Design review of a minibinder against a cyanobacterial ketosteroid isomerase

The target is a ketosteroid isomerase from Cyanophyceae. Its site consists mostly of beta strands, where aromatic and aliphatic side chains lie among polar and acidic ones.

Target sequence: MKPFHFLAAMALILTVGCNAVGQTSVHNETPAPSKKAVVEASFQQWQDGTGSPFELLSEDMRWTISGFNTYAGTYTREPFEEELIAPFSERVEEPLRPTQWQVYEDDDVVIIHFDAETTLINGEQYRNSYAWFFTFEDEEVTEVTAFLDMPAFEEVLEIEVRQPMN

The starting design is a helical minibinder of 79 residues: SALEEVRRMSDSEVLKARARARRLVPTYRDLLRSARERGFSPKIVDYIEQLLAESREQFRLAYEVVRERFGDEASEPPA

Co-folded model of the target and the binder:
């Protein structure tokens, strides 16, 4: 089994999100869609495999994992990708997908509460419930605060992937 | 009823339901604290309060069924 197959799928999603930041977009949107509608569309695209809410993130975004655990703290784009997303991607058989969500908007903040699931490389099912606060500046998300079942996430990161090089 | 639904769970399912609810209660409590400290609108705060209340009720129901099946020593107190 070639691990780059799974990384390529997750990396493609992240690459599209990261690389598209300055490119995306701009159809004649008068009136512009609400921030709630933008987030809902991104989650529908994520569920369908045609896009990702990570495409909403500004280049200088900050992602905060809430709680008292090894992974709690604030991440900029590169540490977020290297320390959370890539290690998780190596441990899934297929990309994580949301299964249901509820979205609320207040001024420049959108909160989305959602469930998501995937199959792990050890054959087990991963299921989690998340709440993300998206803080918008204009049409980009500059801050995210994330709440989830962190022990469930941490167990994924402990799955052995490959024999270490050495 | 919600209790009857929990009572139809297998032993494994009800233990998992209690464990998940137990972890989500403090998570939603922290979410609520963050939303209040940041001054989010009443509609967002009300939604989060509902999430917390639902998680507490699910924990209470799962806790009660676990206590009925496995006795008090296997139970966790309500959050």
């Amino acid at each position: 089994m070639k691990p780059f197959h799974f990384l390529a799928a997750m990396a493609l999603i992240l690459t599209v999100g990261c690389n598209a930041v300055g490119q995306t977009s701009v159809h004649n949107e008068t009136p512009a869609p609400s921030k709630k509608a933008v987030v809902e569309a991104s989650f529908q695209q994520w569920q369908d495999g045609t896009g990702s809410p990570f495409e909403l993130l500004s280049e200088d975004m900050r992602w905060t994992i809430s709680g008292f655990n090894t992974y709690a703290g604030t991440y900029t784009r590169e540490p977020f990708e290297e320390e959370l997303i890539a290690p998780f991607s190596e441990r899934v058989e297929e990309p994580l997908r949301p299964t249901q969500w509820q979205v609320y908007e207040d001024d420049d903040v959108v909160i989305i509460h959602f469930d998501a699931e995937t199959t792990l490389i050890n054959g087990e099912q991963y299921r989690n419930s998340y709440a993300w606060f998206f803080t918008f500046e204009d049409e980009e998300v500059t801050e995210v605060t994330a709440f989830l079942d962190m022990p469930a996430f941490e167990e994924v990161l402990e799955i052995e992937v490959r024999q270490p090089m050495n | 009823s919600a209790l009857e639904e929990v009572r139809r769970m297998s032993d494994s399912e009800v233990l998992k339901a209690r464990a998940r609810a137990r972890r989500l209660v403090p998570t939603y409590r922290d979410l609520l604290r963050s939303a209040r400290e940041r001054g989010f609108s009443p509609k967002i705060v009300d939604y989060i309060e509902q999430l917390l209340a639902e998680s507490r009720e699910q924990f209470r129901l799962a806790y009660e069924v676990v206590r009925e099946r496995f006795g008090d020593e296997a139970s966790e107190p309500p959050a």

Every statement about binding here is inferred from predicted structures, with nothing measured. Each round mutates the incumbent, the best design so far, beginning with a design that cannot be placed reliably on the target.

Round 1 pairs Phe40Trp, in the binder's loop between helices 2 and 3, with Ile44Lys in helix 3, and ranks worse. Neither the variant nor the starting design has a dependable pose, so contacts cannot explain the difference. Both mutations are dropped.

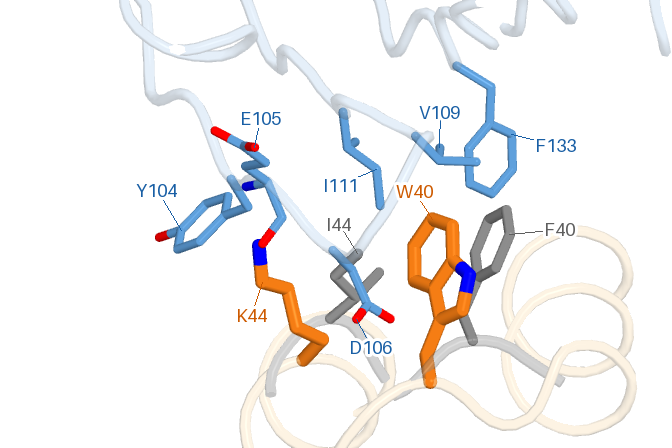
Phe40Trp and Ile44Lys, with old side chains gray, new ones orange, and target Tyr104, Asp106, Ile111 and Phe133 among the residues in blue. Each close-up shows one of several predicted models, with close polar atoms joined by dashes; only those that persist from model to model count as bonds in the text.

Round 2 makes Leu31Met in helix 2, and the design ranks far better. It now takes a well-defined pose, with Met31 lying against target Ala131, Phe133 and Phe147. Methionine is unbranched and more flexible than leucine, which may help it fit this hydrophobic patch. Met31 is carried forward.

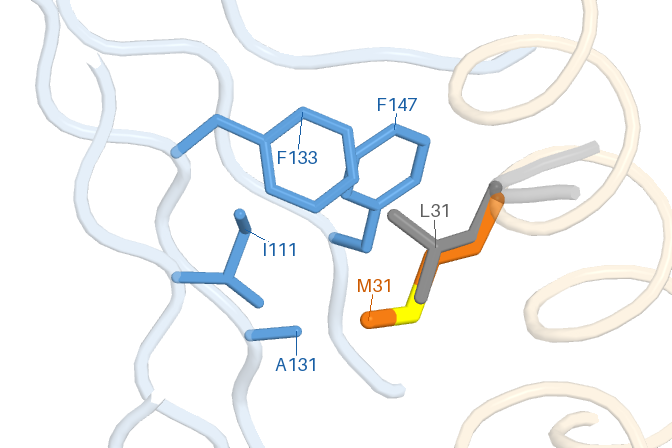
Leu31Met beside target Ile111, Ala131, Phe133 and Phe147.

With Thr27Glu in helix 2 and Ile44Met in helix 3, round 3 ranks far worse. In the incumbent, Thr27 rests on target Phe147 and Leu148, while Ile44 meets target Tyr104, Asp106 and Ile111. The variant has no reliable placement. Burying a charge against hydrophobic side chains is a plausible cost, but the two mutations cannot be judged separately.

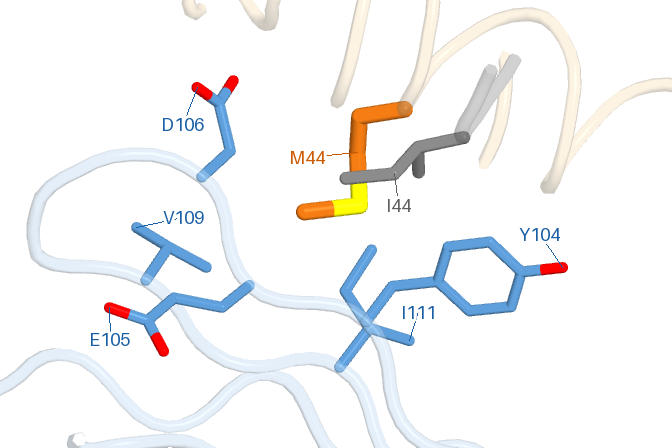
Ile44Met with target Tyr104, Asp106, Val109 and Ile111.

Round 4 combines Tyr28Gly in helix 2 with Phe40Val in the loop and also ranks far worse. The incumbent's Tyr28 leans on target His113 and hydrogen-bonds to it, and its Phe40 covers target Val109, Ile111 and Phe133. With both rings removed, the pose becomes uncertain. Either loss could matter, as could glycine's tendency to destabilize a helix.

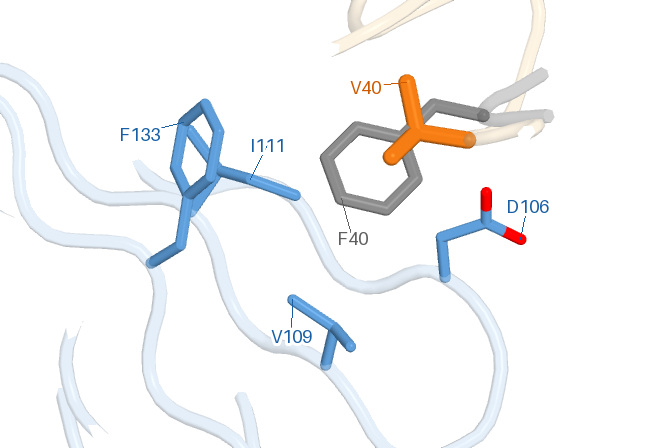
Phe40Val laid onto the earlier design's pose, near target Asp106, Val109, Ile111 and Phe133.

Phe40Trp returns in round 5 alongside Tyr47Glu in helix 3, and the pair ranks far worse. Before the change, binder Tyr47 lies across target Gln102, Tyr104 and His113, with a hydrogen bond to the histidine. Afterwards the binder cannot be positioned with confidence. Glutamate may be a poor substitute for that broad ring, or tryptophan may crowd the space Phe40 occupies.

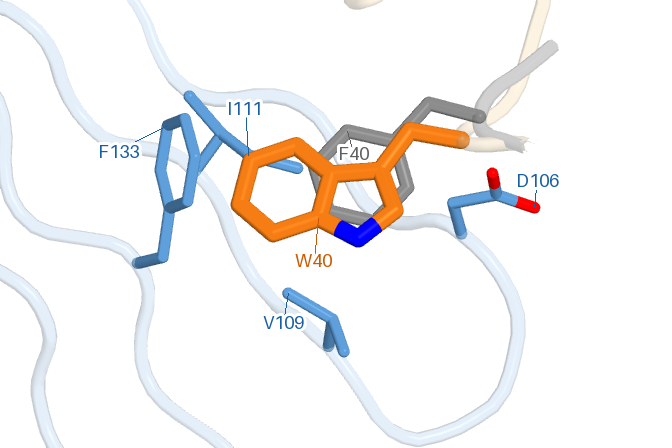
Phe40Trp superimposed on the earlier design's pose, with target Asp106, Val109, Ile111 and Phe133.

In round 6, Thr27Ala alone ranks worse. Alanine only grazes target Phe147 and Leu148, which suggests that threonine's extra bulk fills useful space. Elsewhere, binder Asp30 loses its hydrogen bond to target Ser66, binder Lys43 leaves target Tyr104, and binder Arg20 comes close to the like charge of target Arg127.

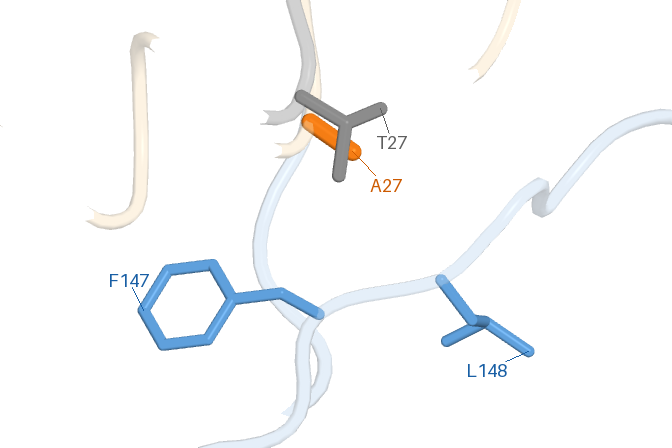
Thr27Ala opposite target Phe147 and Leu148.

Round 7 introduces Phe40His in the loop and Lys43Met in helix 3, and the result ranks far worse. His40 hydrogen-bonds to target Asp106 and still touches Val109, but gives up Ile111 and Phe133. Met43 finds no lasting partner, whereas lysine rests on target Tyr104. Packing is also lost between binder Tyr28 and target His113, and between binder Asp30 and target Phe147. The new hydrogen bond apparently cannot offset these losses, though neither mutation can be blamed alone.

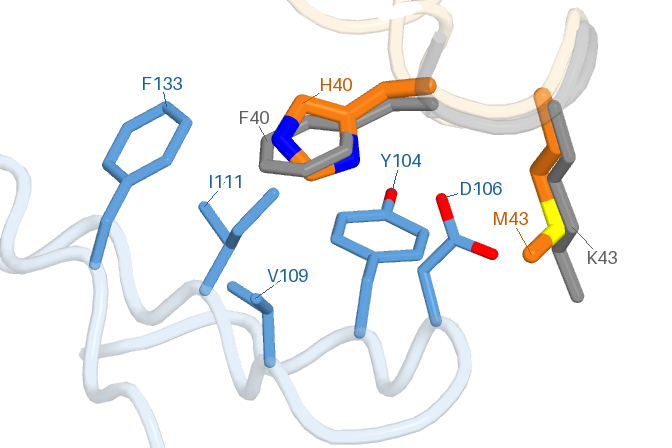
Phe40His and Lys43Met among target Tyr104, Asp106, Val109, Ile111 and Phe133.

Arg20His, in helix 2, ranks better in round 8. The arginine hydrogen-bonds to target Ser129, while the histidine sits against target Asn128 and Asp149 and hydrogen-bonds to the aspartate. A compact polar ring seems to suit this edge of the site by offering both kinds of contact. The gain comes even though binder Asp30 loses its bond to target Ser66 and its packing against Phe147. His20 joins Met31 in the incumbent.

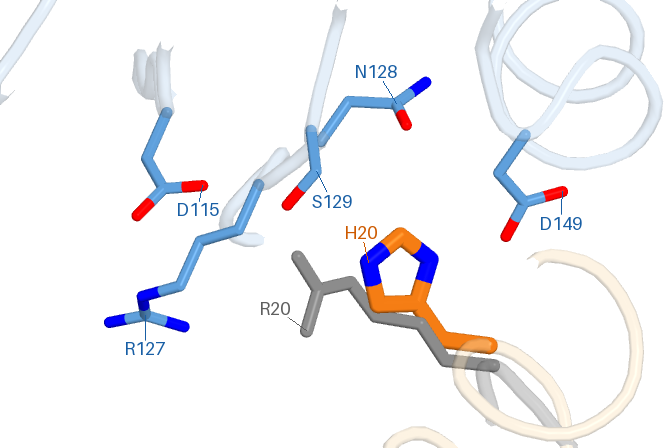
Arg20His near target Arg127, Asn128, Ser129 and Asp149.

Round 9 changes the same position with His20Asn and ranks far worse. Asparagine keeps no consistent contact with the target, and binder Arg23, Leu24 and Thr27 come away from target Pro151, Asp149 and Leu148, respectively. Farther along helix 2, Asp30 and Ser34 now meet target Phe147, and Arg38 forms a salt bridge with target Glu143. The pattern suggests that the helix shifts when its early part loses an anchor.

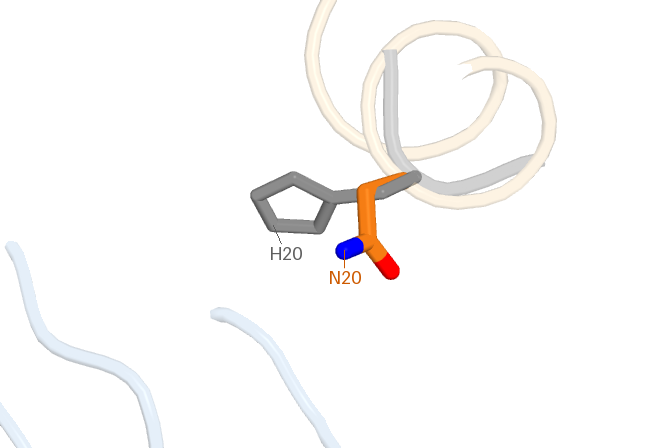
His20Asn, with the old binder laid onto the new pose and no target residue close enough to draw.

Two helix 3 mutations, Ile44Val and Ile48Asn, rank worse in round 10. The shorter Val44 retains target Asp106 and Ile111 but no longer reaches Tyr104, and binder Met31 loses target Ala131. Position 48 only skims target Ile111 and Phe133 with either side chain. Reduced packing could be responsible, as could placing a polar residue with low helix propensity beside a hydrophobic surface.

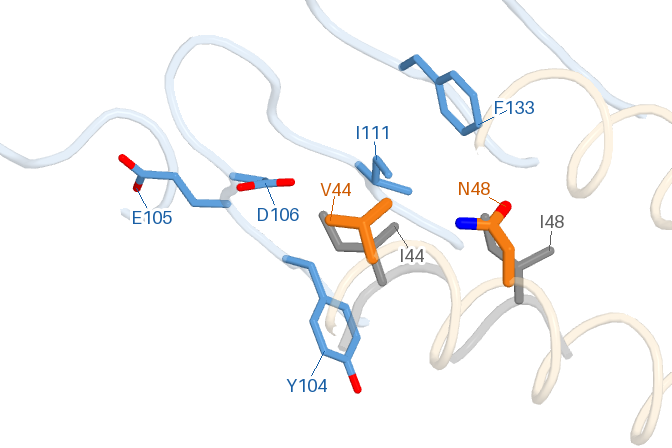
Ile44Val and Ile48Asn with target Tyr104, Asp106, Ile111 and Phe133.

Round 11 restores a starting residue through Met31Leu, and it ranks worse. Leucine touches target Ala131, Phe133 and Phe147 just as methionine does, so the contacts do not explain the gap. The preference agrees with round 2, although with His20 present the leucine design does hold a defined pose.

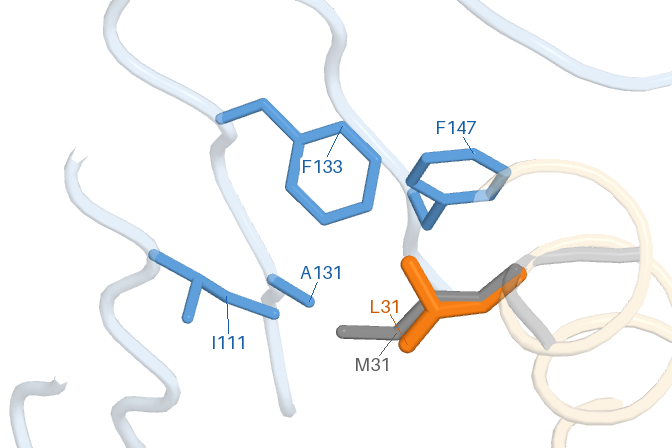
Met31Leu facing target Ile111, Ala131, Phe133 and Phe147.

Arg23Lys in helix 2, the mutation of round 12, ranks far worse. Lysine preserves the contact and salt bridge with target Asp149 but loses Pro151, and binder His20 disengages from target Asn128 and Asp149. New contacts from binder Asp30 and Ser34 to target Phe147, and from binder Lys43 to target Asp106, do not compensate. Charge alone appears insufficient: arginine's broad, flat tip may help seat this part of the helix.

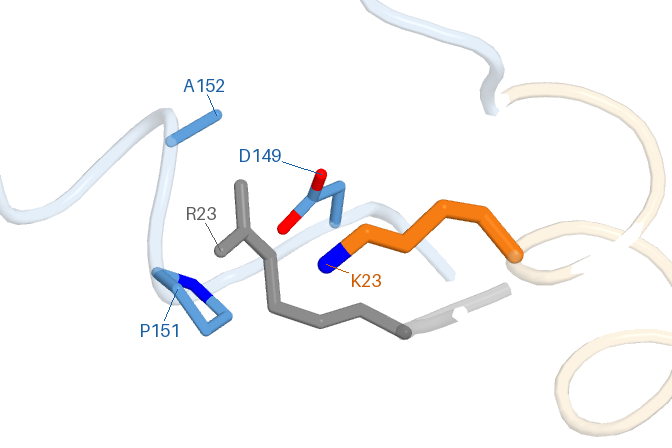
Arg23Lys next to target Asp149, Pro151 and Ala152.

Round 13 brings Asp30Asn in helix 2 together with Phe40Leu in the loop, and the design ranks better. Asn30 brushes target Ser66 and Phe147, where aspartate brushes only the latter. Leu40 keeps target Val109 and Phe133 but not Ile111. Binder Ala35 gains contact with target Phe133, while binder Ile44 loses target Asp106. A smaller hydrophobic residue may let helix 2 settle closer, or removing the charge may help, and no variant separates these effects. Both mutations are carried forward.

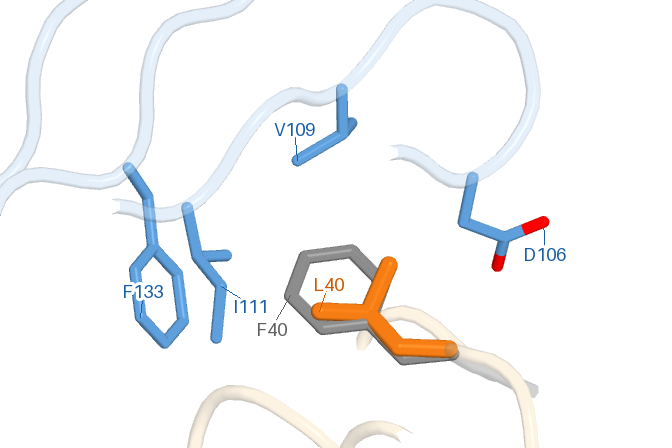
Phe40Leu alongside target Asp106, Val109, Ile111 and Phe133.

In round 14, Thr27Tyr ranks far worse. Tyrosine maintains contact with target Phe147 and Leu148 and adds hydrogen bonds to the backbone of target Ser129 and Ala131, while binder Ile44 regains target Asp106. These gains do not account for the outcome. One possibility is that the ring is too large to fit without strain.

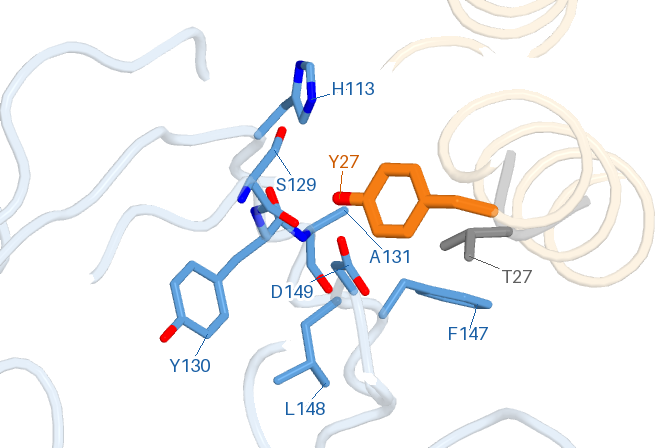
Thr27Tyr amid target residues including Ser129, Ala131, Phe147 and Leu148.

Round 15 makes Tyr47Phe in helix 3 and ranks about level with the incumbent. Both rings lie against target Gln102, Tyr104 and His113, and binder Leu40 picks up target Ile111. The hydroxyl therefore seems to add little in this design. The incumbent stays, keeping Tyr47.

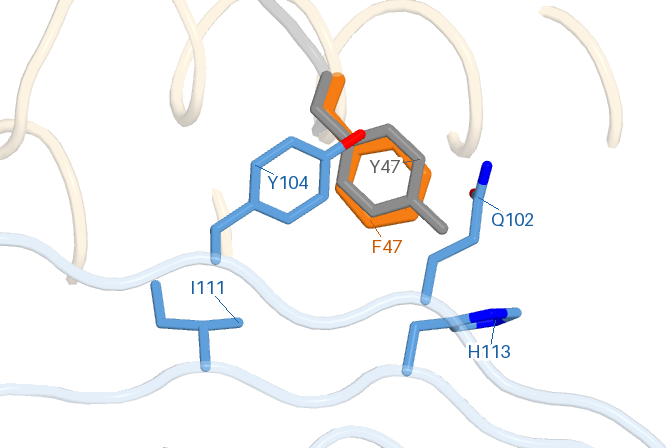
Tyr47Phe with target Gln102, Tyr104, Ile111 and His113.

The best design overall comes from round 13. It carries Arg20His, Asp30Asn, Leu31Met and Phe40Leu, ranks far better than the start, and has a confidently predicted interface.

Final sequence: SALEEVRRMSDSEVLKARAHARRLVPTYRNMLRSARERGLSPKIVDYIEQLLAESREQFRLAYEVVRERFGDEASEPPA

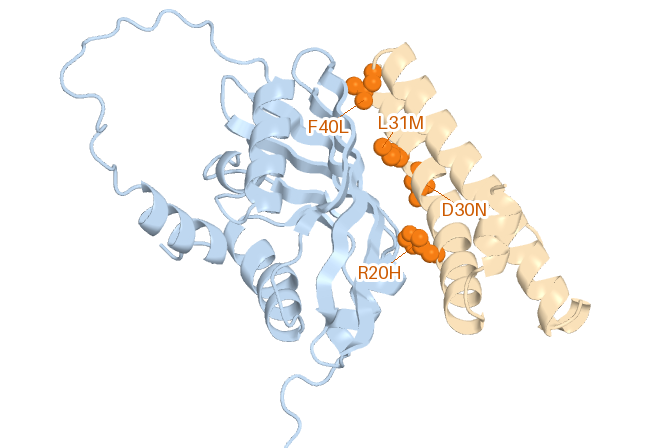
The whole final complex, with the target pale blue, the binder pale orange, and side chains that differ from the start as orange spheres.

The predictions favor a binder whose helix 2 links the target's polar edge to its hydrophobic strands. At the edge, they prefer histidine at binder position 20 and arginine at 23, both engaging target Asp149, with binder Leu24 alongside. Over target Phe147 and Leu148, position 27 does best with the modest bulk of threonine, and position 31 prefers methionine against target Ala131, Phe133 and Phe147. Binder Tyr28 and Arg38 add hydrogen bonds to target His113 and Thr145, respectively, though neither is tested alone.

In the loop and helix 3, the predictions favor hydrophobic cover for target Tyr104, Val109, Ile111 and Phe133, supplied by leucine at 40, isoleucine at 44, and tyrosine or phenylalanine at 47. That advice is less certain because it rests mostly on paired mutations. The changes to avoid are asparagine at 20, lysine at 23, alanine or tyrosine at 27, and a return to leucine at 31. An added hydrogen bond or salt bridge is not enough reason to keep a mutation, especially when it comes at the expense of predicted packing.